# Substitutions in an antibody Fv directed at a bacterial macro domain protein

The target is a bacterial macro domain-containing protein, with the sequence: MKYKIIQDDVFNHKDCYYAHCISRDYALGAGIAVEFNRRYNMKKILIELSKEKPETLKEKCIEVDNVFNLITKDRYWQIPSYKSLEESLIEMREKISENKNIKRLVMPKIGCGLDRLSWDKVEPMIKDIFKDLDIEIVVCYL

The binder is an antibody Fv whose starting sequences are: VH: QVQLVQSGAEVKKPGASVKVSCKASGYIPNNIPFHWVRQAPGQGLEWMGYIKLKSGDTKYNEKFKGKATMTSDTSASTAYMELSSLRSDDTAVYYCARPGGVYTLALKYWGQGTTVTVSS VL: DIVMTQSPSTLSASVGDRVTITCKASQSIDDELAWYQQKPGKAPKLLISDASTLQSGVPSRFSGSGSGTEFTLTISSLQPDDFATYFCQQALTDSLTFGQGTKLEIK

Structure prediction before any mutation:
Amino acid sequence: MKYKIIQDDVFNHKDCYYAHCISRDYALGAGIAVEFNRRYNMKKILIELSKEKPETLKEKCIEVDNVFNLITKDRYWQIPSYKSLEESLIEMREKISENKNIKRLVMPKIGCGLDRLSWDKVEPMIKDIFKDLDIEIVVCYL
Amino acid sequence: QVQLVQSGAEVKKPGASVKVSCKASGYIPNNIPFHWVRQAPGQGLEWMGYIKLKSGDTKYNEKFKGKATMTSDTSASTAYMELSSLRSDDTAVYYCARPGGVYTLALKYWGQGTTVTVSS
Amino acid sequence: DIVMTQSPSTLSASVGDRVTITCKASQSIDDELAWYQQKPGKAPKLLISDASTLQSGVPSRFSGSGSGTEFTLTISSLQPDDFATYFCQQALTDSLTFGQGTKLEIK
């Protein structure tokens, strides 16, 4: 695994997969999720997918196009736990390990800011979970 | 993916000792505890303790302090449990198990179990 | 130590029945409760974590509910493959404790 953290906009990075955190109610009404919704029509796609494939309501990582939607809380007003974030990241790891075409994963400082988790705990978690995969991880902050 | 493979069955006389191994493969989180769980014939599950492979940090159920000694070999991704001064009531299946991640305690992955029989 | 008490100890049922197994904790464990299925000669298999979250590959006829001190495992329509022993486990503290088990037998 290659890892870097840089001051940049996530969307300045192309030919990659993205990851961001959302709630199970698919609100996508705050933070970077607003931009993923605007760019991908993500909320509508997630709602339609849950009707067509009800098993997705149990998934903690939902892949849509080149975006991993990490389900870290049930409702938009809640704060995720380190446990819920870890579970979603492990599911993302499993999806990445099954698709050798995924070489770059770009994300914000997930779990931080509005979600109020400490980057000092989240960063080591990310590095540990992906340590043995052949990918580059780019964490962006503004 | 994640797999736990335990050493084979053991038959011992009272007073002897036995060392059971649990080799892990696949994804292993740095601070993940490997738990040991005992099941006597026809009985329920009893937690014995855990060891973290990398740090060697242990925690024992008080009932098994002095009976069980847990060690690890990080380079071999292997946890060990040694039982000393075996008695007939130590006859059981011994499982190793680990959680799915560092922040959860539900035991997602289990070894196949090692049967230890102590007979006079 | 958090003591986990299951009821009943043995349950006889027929294929197609709805079955409920209860687990009580000696103190609140919030939703930190796991359920396991164990068949003879096999290791336990995790069915449910966090009281109600089904593990991948577990049939939808299994469900869990509860919080605090009382929890239930429900099988909505019993199948032949479901005859086994079921254990609950508190997952709040790293000194793990299990219920004594519930043996589900064919009637």

The site is largely helical. One stretch of the target supplies Y82, K83, E86, E87, I90 and R93, and another supplies M125, D128 and I129, followed by K131 in a loop. Binder residues are marked HC (heavy chain) or LC (light chain) and numbered sequentially along each chain. All structures and binding effects described here are model predictions, which experiments might not bear out.

In the starting design, CDR-H1 meets target R93, D128, I129 and K131. CDR-H3 lies against target Y82, K83, E86 and M125, with backbone hydrogen bonds linking HC V102 and HC Y103 to E86. LC E32 and LC D50 form salt bridges with target K83, although LC D50 also sits near the like charge of target E87. Each variant is compared with its parent, the best design up to that point.

## The heavy-chain loops across the site

HC N30->Q, in CDR-H1, brings a large predicted loss. The parent's asparagine rests against target D128, makes a backbone hydrogen bond with it, and hydrogen-bonds through its side chain to D128 and K131. With glutamine, the Fv cannot be placed reliably. The amide is retained, so the extra methylene may carry it beyond its partners.

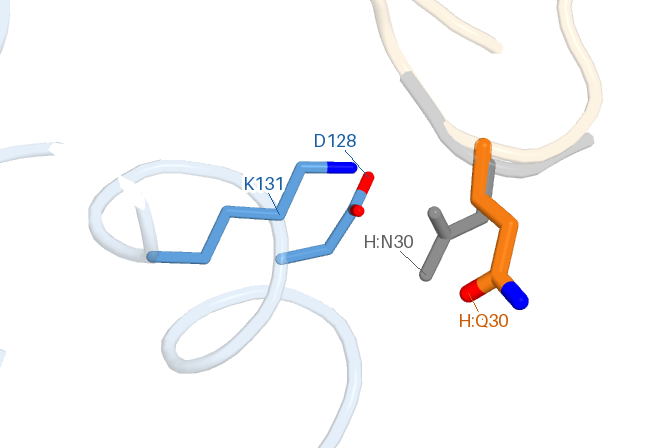
HC N30->Q with target D128 and K131, showing the old side chain in gray, the new one in orange and target residues in blue. Throughout, dashed lines are the polar contacts of just the one model drawn; the description keeps to bonds found in a majority of the models.

HC G101->S, in CDR-H3, is predicted to be severely damaging. Glycine only grazes target E86 and I90, yet the serine variant has no well-defined binding mode. There may be no room for a side chain, or the loop may need a backbone conformation that favors glycine.

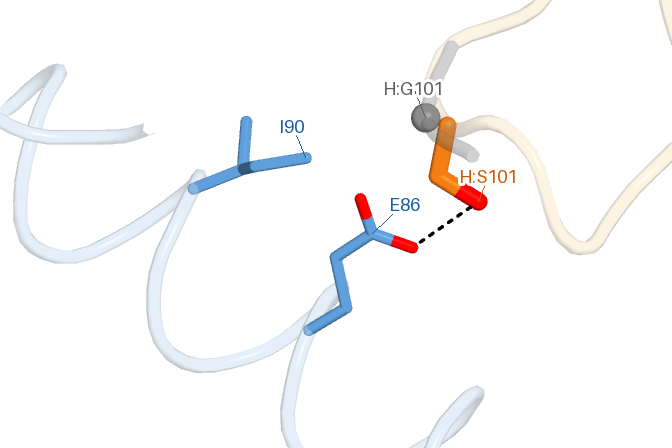
HC G101->S with target E86 and I90.

With HC Y27->F, in CDR-H1, the modelled interface improves. Tyrosine lies against target R93 and I129; phenylalanine keeps these contacts and adds I90, while HC T104 comes to rest on target E87. Removing the hydroxyl plausibly lets the ring settle among the isoleucines and the aliphatic stem of the arginine. This variant becomes the parent.

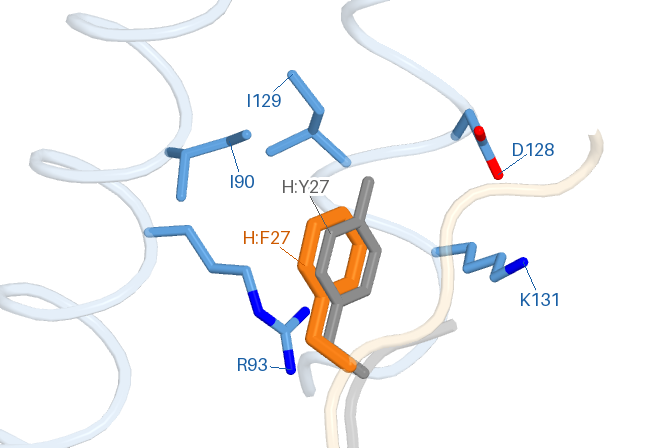
HC Y27->F with target I90, R93, D128, I129 and K131.

For HC N30->R, the predicted effect is negative. Arginine preserves the backbone hydrogen bond and the packing with target D128 but loses the side-chain hydrogen bonds to D128 and K131. No salt bridge replaces them. An amide can both donate to a carboxylate and accept from a lysine, whereas arginine only donates, which probably suits this mixed pair less well.

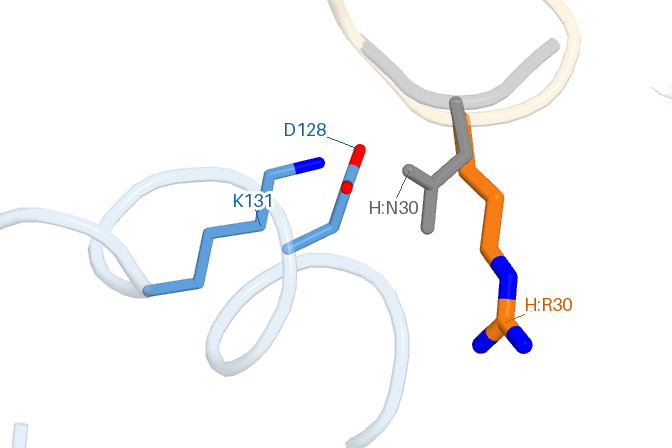
HC N30->R with target D128 and K131.

HC Y109->Q, at the end of CDR-H3, is predicted to destabilize the complex greatly. The tyrosine has no persistent contact with the target, so direct contacts do not explain why the Fv's placement becomes uncertain. The ring may support the loops from within the antibody.

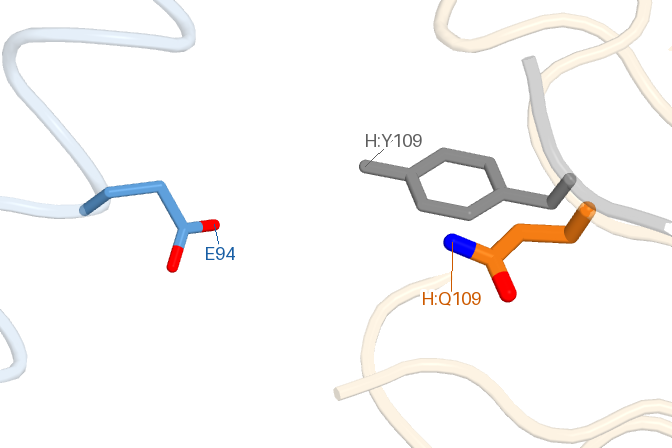
HC Y109->Q with target E94.

## The patch around target I90, R93 and I129

Under HC F27->Q, the modelled interface deteriorates sharply. The parent's ring covers target I90, R93 and I129, whereas glutamine yields no dependable arrangement of the complex. A flexible polar side chain is probably a poor match for this largely nonpolar surface.

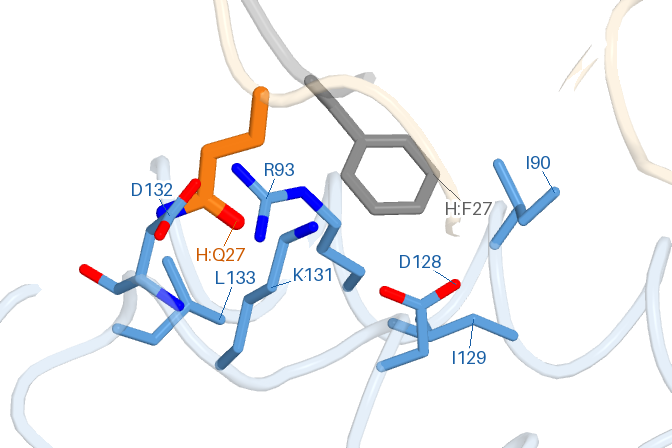
HC F27->Q, laid onto the parent's pose, with target residues including I90, R93 and I129.

HC F27->A gives a large predicted loss. Alanine is nonpolar, but its methyl group is unlikely to span target I90, R93 and I129 as the ring does, and the binding mode is again unresolved. The position appears to need bulk as well as hydrophobicity, and the parent keeps HC F27.

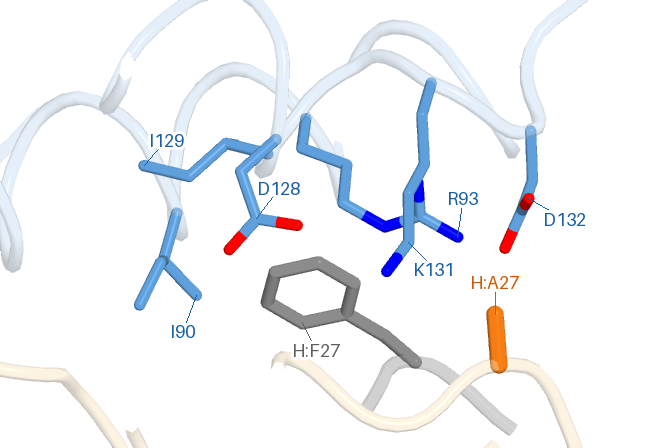
HC F27->A, laid onto the parent's pose, with target residues including I90, R93 and I129.

## Around the target's acidic residues

HC T104->S, in CDR-H3, is predicted to be highly advantageous. Threonine presses against target K83 and E87, while serine only brushes K83, E86 and E87. Lighter contact does not by itself explain a gain. Since serine keeps the hydroxyl and sheds a methyl group, one reading is that the branched side chain crowds these charged residues or constrains the loop. HC S104 joins HC F27 in the parent.

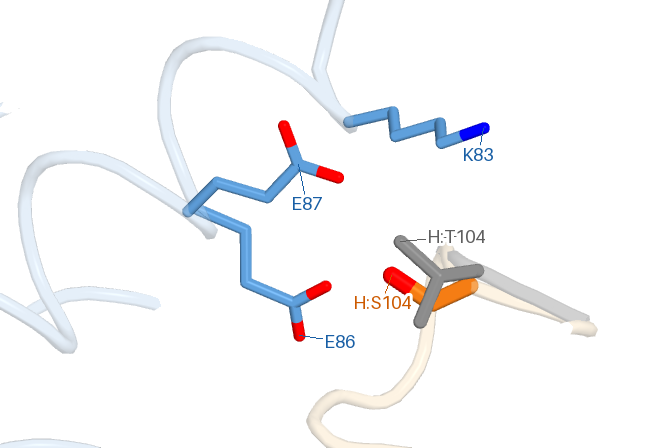
HC T104->S with target K83, E86 and E87.

HC N30->R, now made in the parent carrying HC S104, produces a predicted loss. Only the backbone hydrogen bond to target D128 survives; the packing against D128 and the side-chain bonds to D128 and K131 disappear. The same outcome in two backgrounds suggests that the preference for asparagine is local.

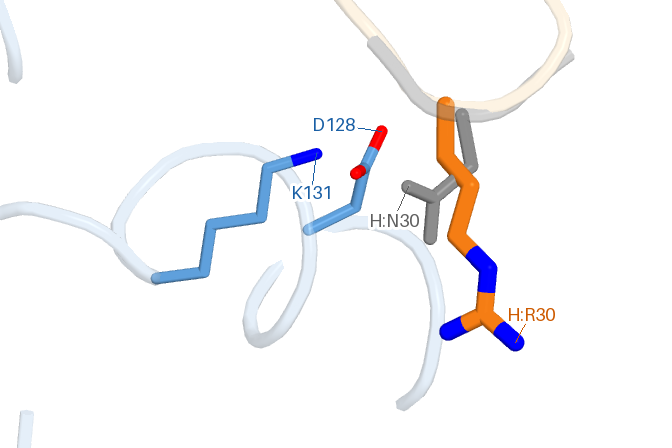
HC N30->R beside target D128 and K131.

## The surface around target Y82 and M125

HC Y103->F, in CDR-H3, is predicted to be tolerated, with essentially no change. Either ring lies against target Y82, K83, E86 and M125, and the backbone hydrogen bond to E86 persists. The hydroxyl therefore seems to contribute little here. The parent retains its tyrosine.

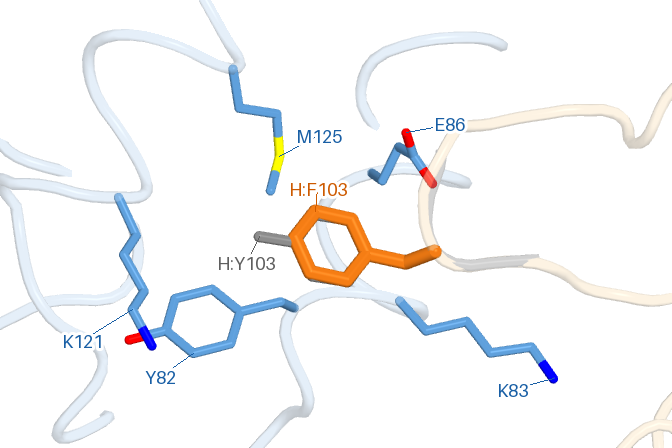
HC Y103->F with target Y82, K83, E86, K121 and M125.

The predicted effect of HC Y103->W is negative. Tryptophan keeps the tyrosine's contacts and also reaches target K121, so no missing interaction accounts for the result. The larger indole may fit less comfortably on a surface that accepts either six-membered ring.

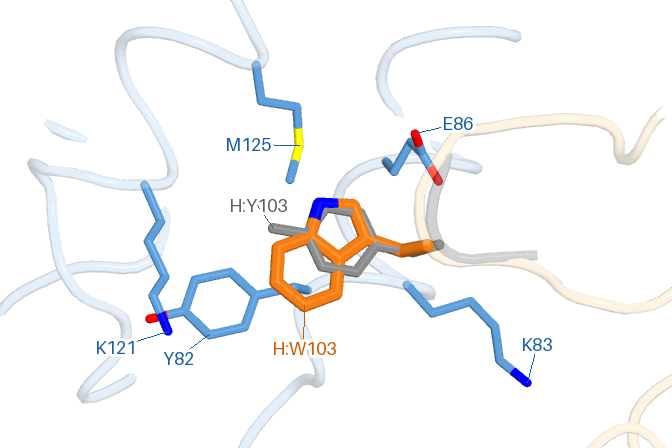
HC Y103->W with target Y82, K83, E86, K121 and M125.

## Along CDR-H1

HC F27->Y, which restores the starting residue, is predicted to destabilize the complex. Tyrosine here touches the same target residues as phenylalanine, namely I90, R93 and I129. Reaching I90 thus cannot be the whole of phenylalanine's advantage. The cost of holding a hydroxyl near nonpolar side chains would fit the substitution in both directions.

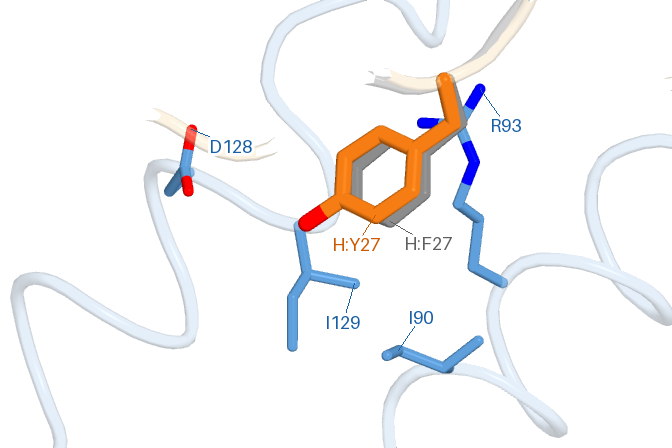
HC F27->Y with target I90, R93, D128 and I129.

HC P33->K is predicted to stabilize the complex. Neither residue makes lasting contact with the target, so the cause is presumably indirect. Replacing proline may relax the CDR-H1 backbone, or the added charge may act at a distance. HC K33 is carried into the parent.

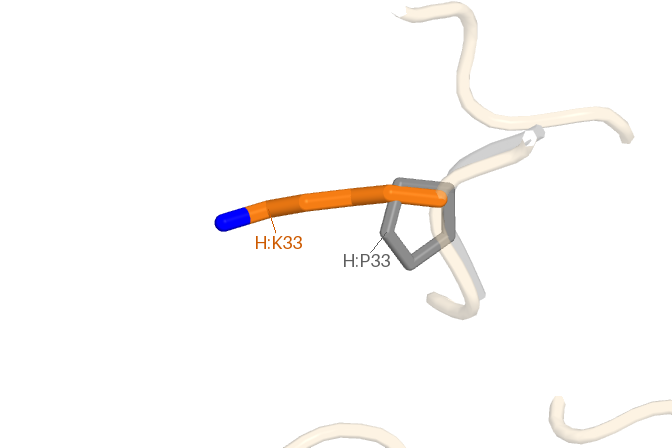
HC P33->K, with no target residue near enough to be drawn.

With HC N30->P, the modelled interface deteriorates severely. Proline still touches target D128, but every hydrogen bond at this position is gone, as is the backbone bond between HC I28 and target K131. Proline has neither a backbone NH nor a polar side chain, and its ring probably distorts the neighboring part of the loop. The parent is unchanged.

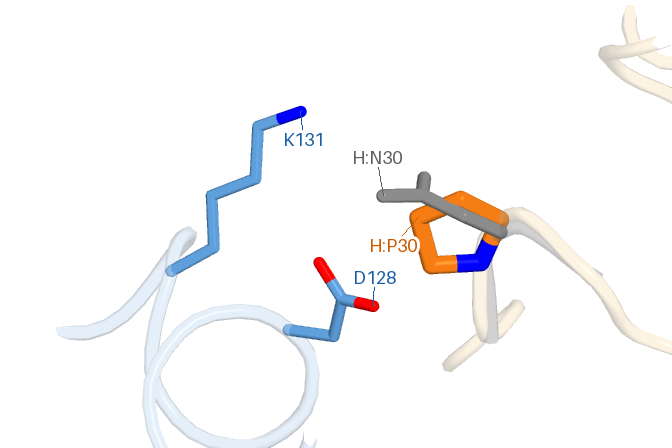
HC N30->P with target D128 and K131.

## The interface as a whole

The best design of the series combines HC Y27->F, HC P33->K and HC T104->S. It shows a large predicted gain over the start, and its interface is modelled with confidence. Its sequences are: VH: QVQLVQSGAEVKKPGASVKVSCKASGFIPNNIKFHWVRQAPGQGLEWMGYIKLKSGDTKYNEKFKGKATMTSDTSASTAYMELSSLRSDDTAVYYCARPGGVYSLALKYWGQGTTVTVSS VL: DIVMTQSPSTLSASVGDRVTITCKASQSIDDELAWYQQKPGKAPKLLISDASTLQSGVPSRFSGSGSGTEFTLTISSLQPDDFATYFCQQALTDSLTFGQGTKLEIK

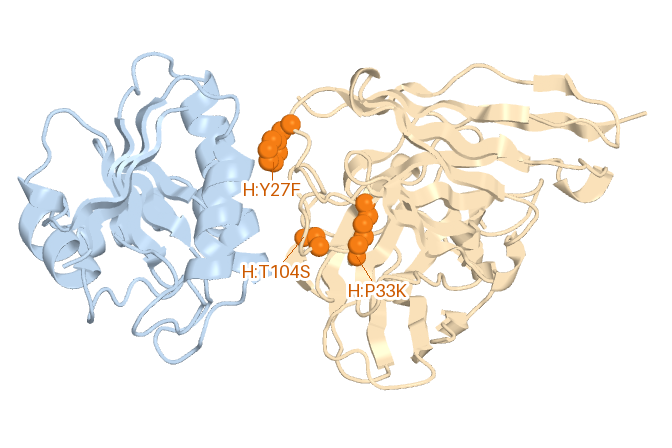
The whole final complex, with the target in pale blue, the binder in pale orange and the changed side chains HC F27, K33 and S104 as orange spheres.

The predictions favor a binder that sets aromatic rings on the target's nonpolar patches and flanks them with closely fitted polar contacts. At HC 27, phenylalanine best suits target I90, R93 and I129; tyrosine is poorer, and glutamine and alanine far poorer. At HC 103, tyrosine or phenylalanine serves against target Y82, K83, E86 and M125, while tryptophan appears too large. At HC 30, asparagine is preferred, probably because its short amide engages both target D128 and K131.

Backbone hydrogen bonds from HC I28 to target K131, and from HC V102 and HC Y103 to target E86, complete the heavy-chain interface. The salt bridges from LC E32 and LC D50 to target K83 also remain, although no variant tests their worth.

Beside these contacts, the predictions favor small residues in CDR-H3, with glycine at HC 101 and serine at HC 104. They also favor lysine over proline at HC 33 and tyrosine over glutamine at HC 109, though neither position steadily touches the target. They argue most strongly against removing the ring at HC 27 or HC 109, disturbing the hydrogen bonds at HC 30, and adding bulk where CDR-H3 passes target E86 and E87.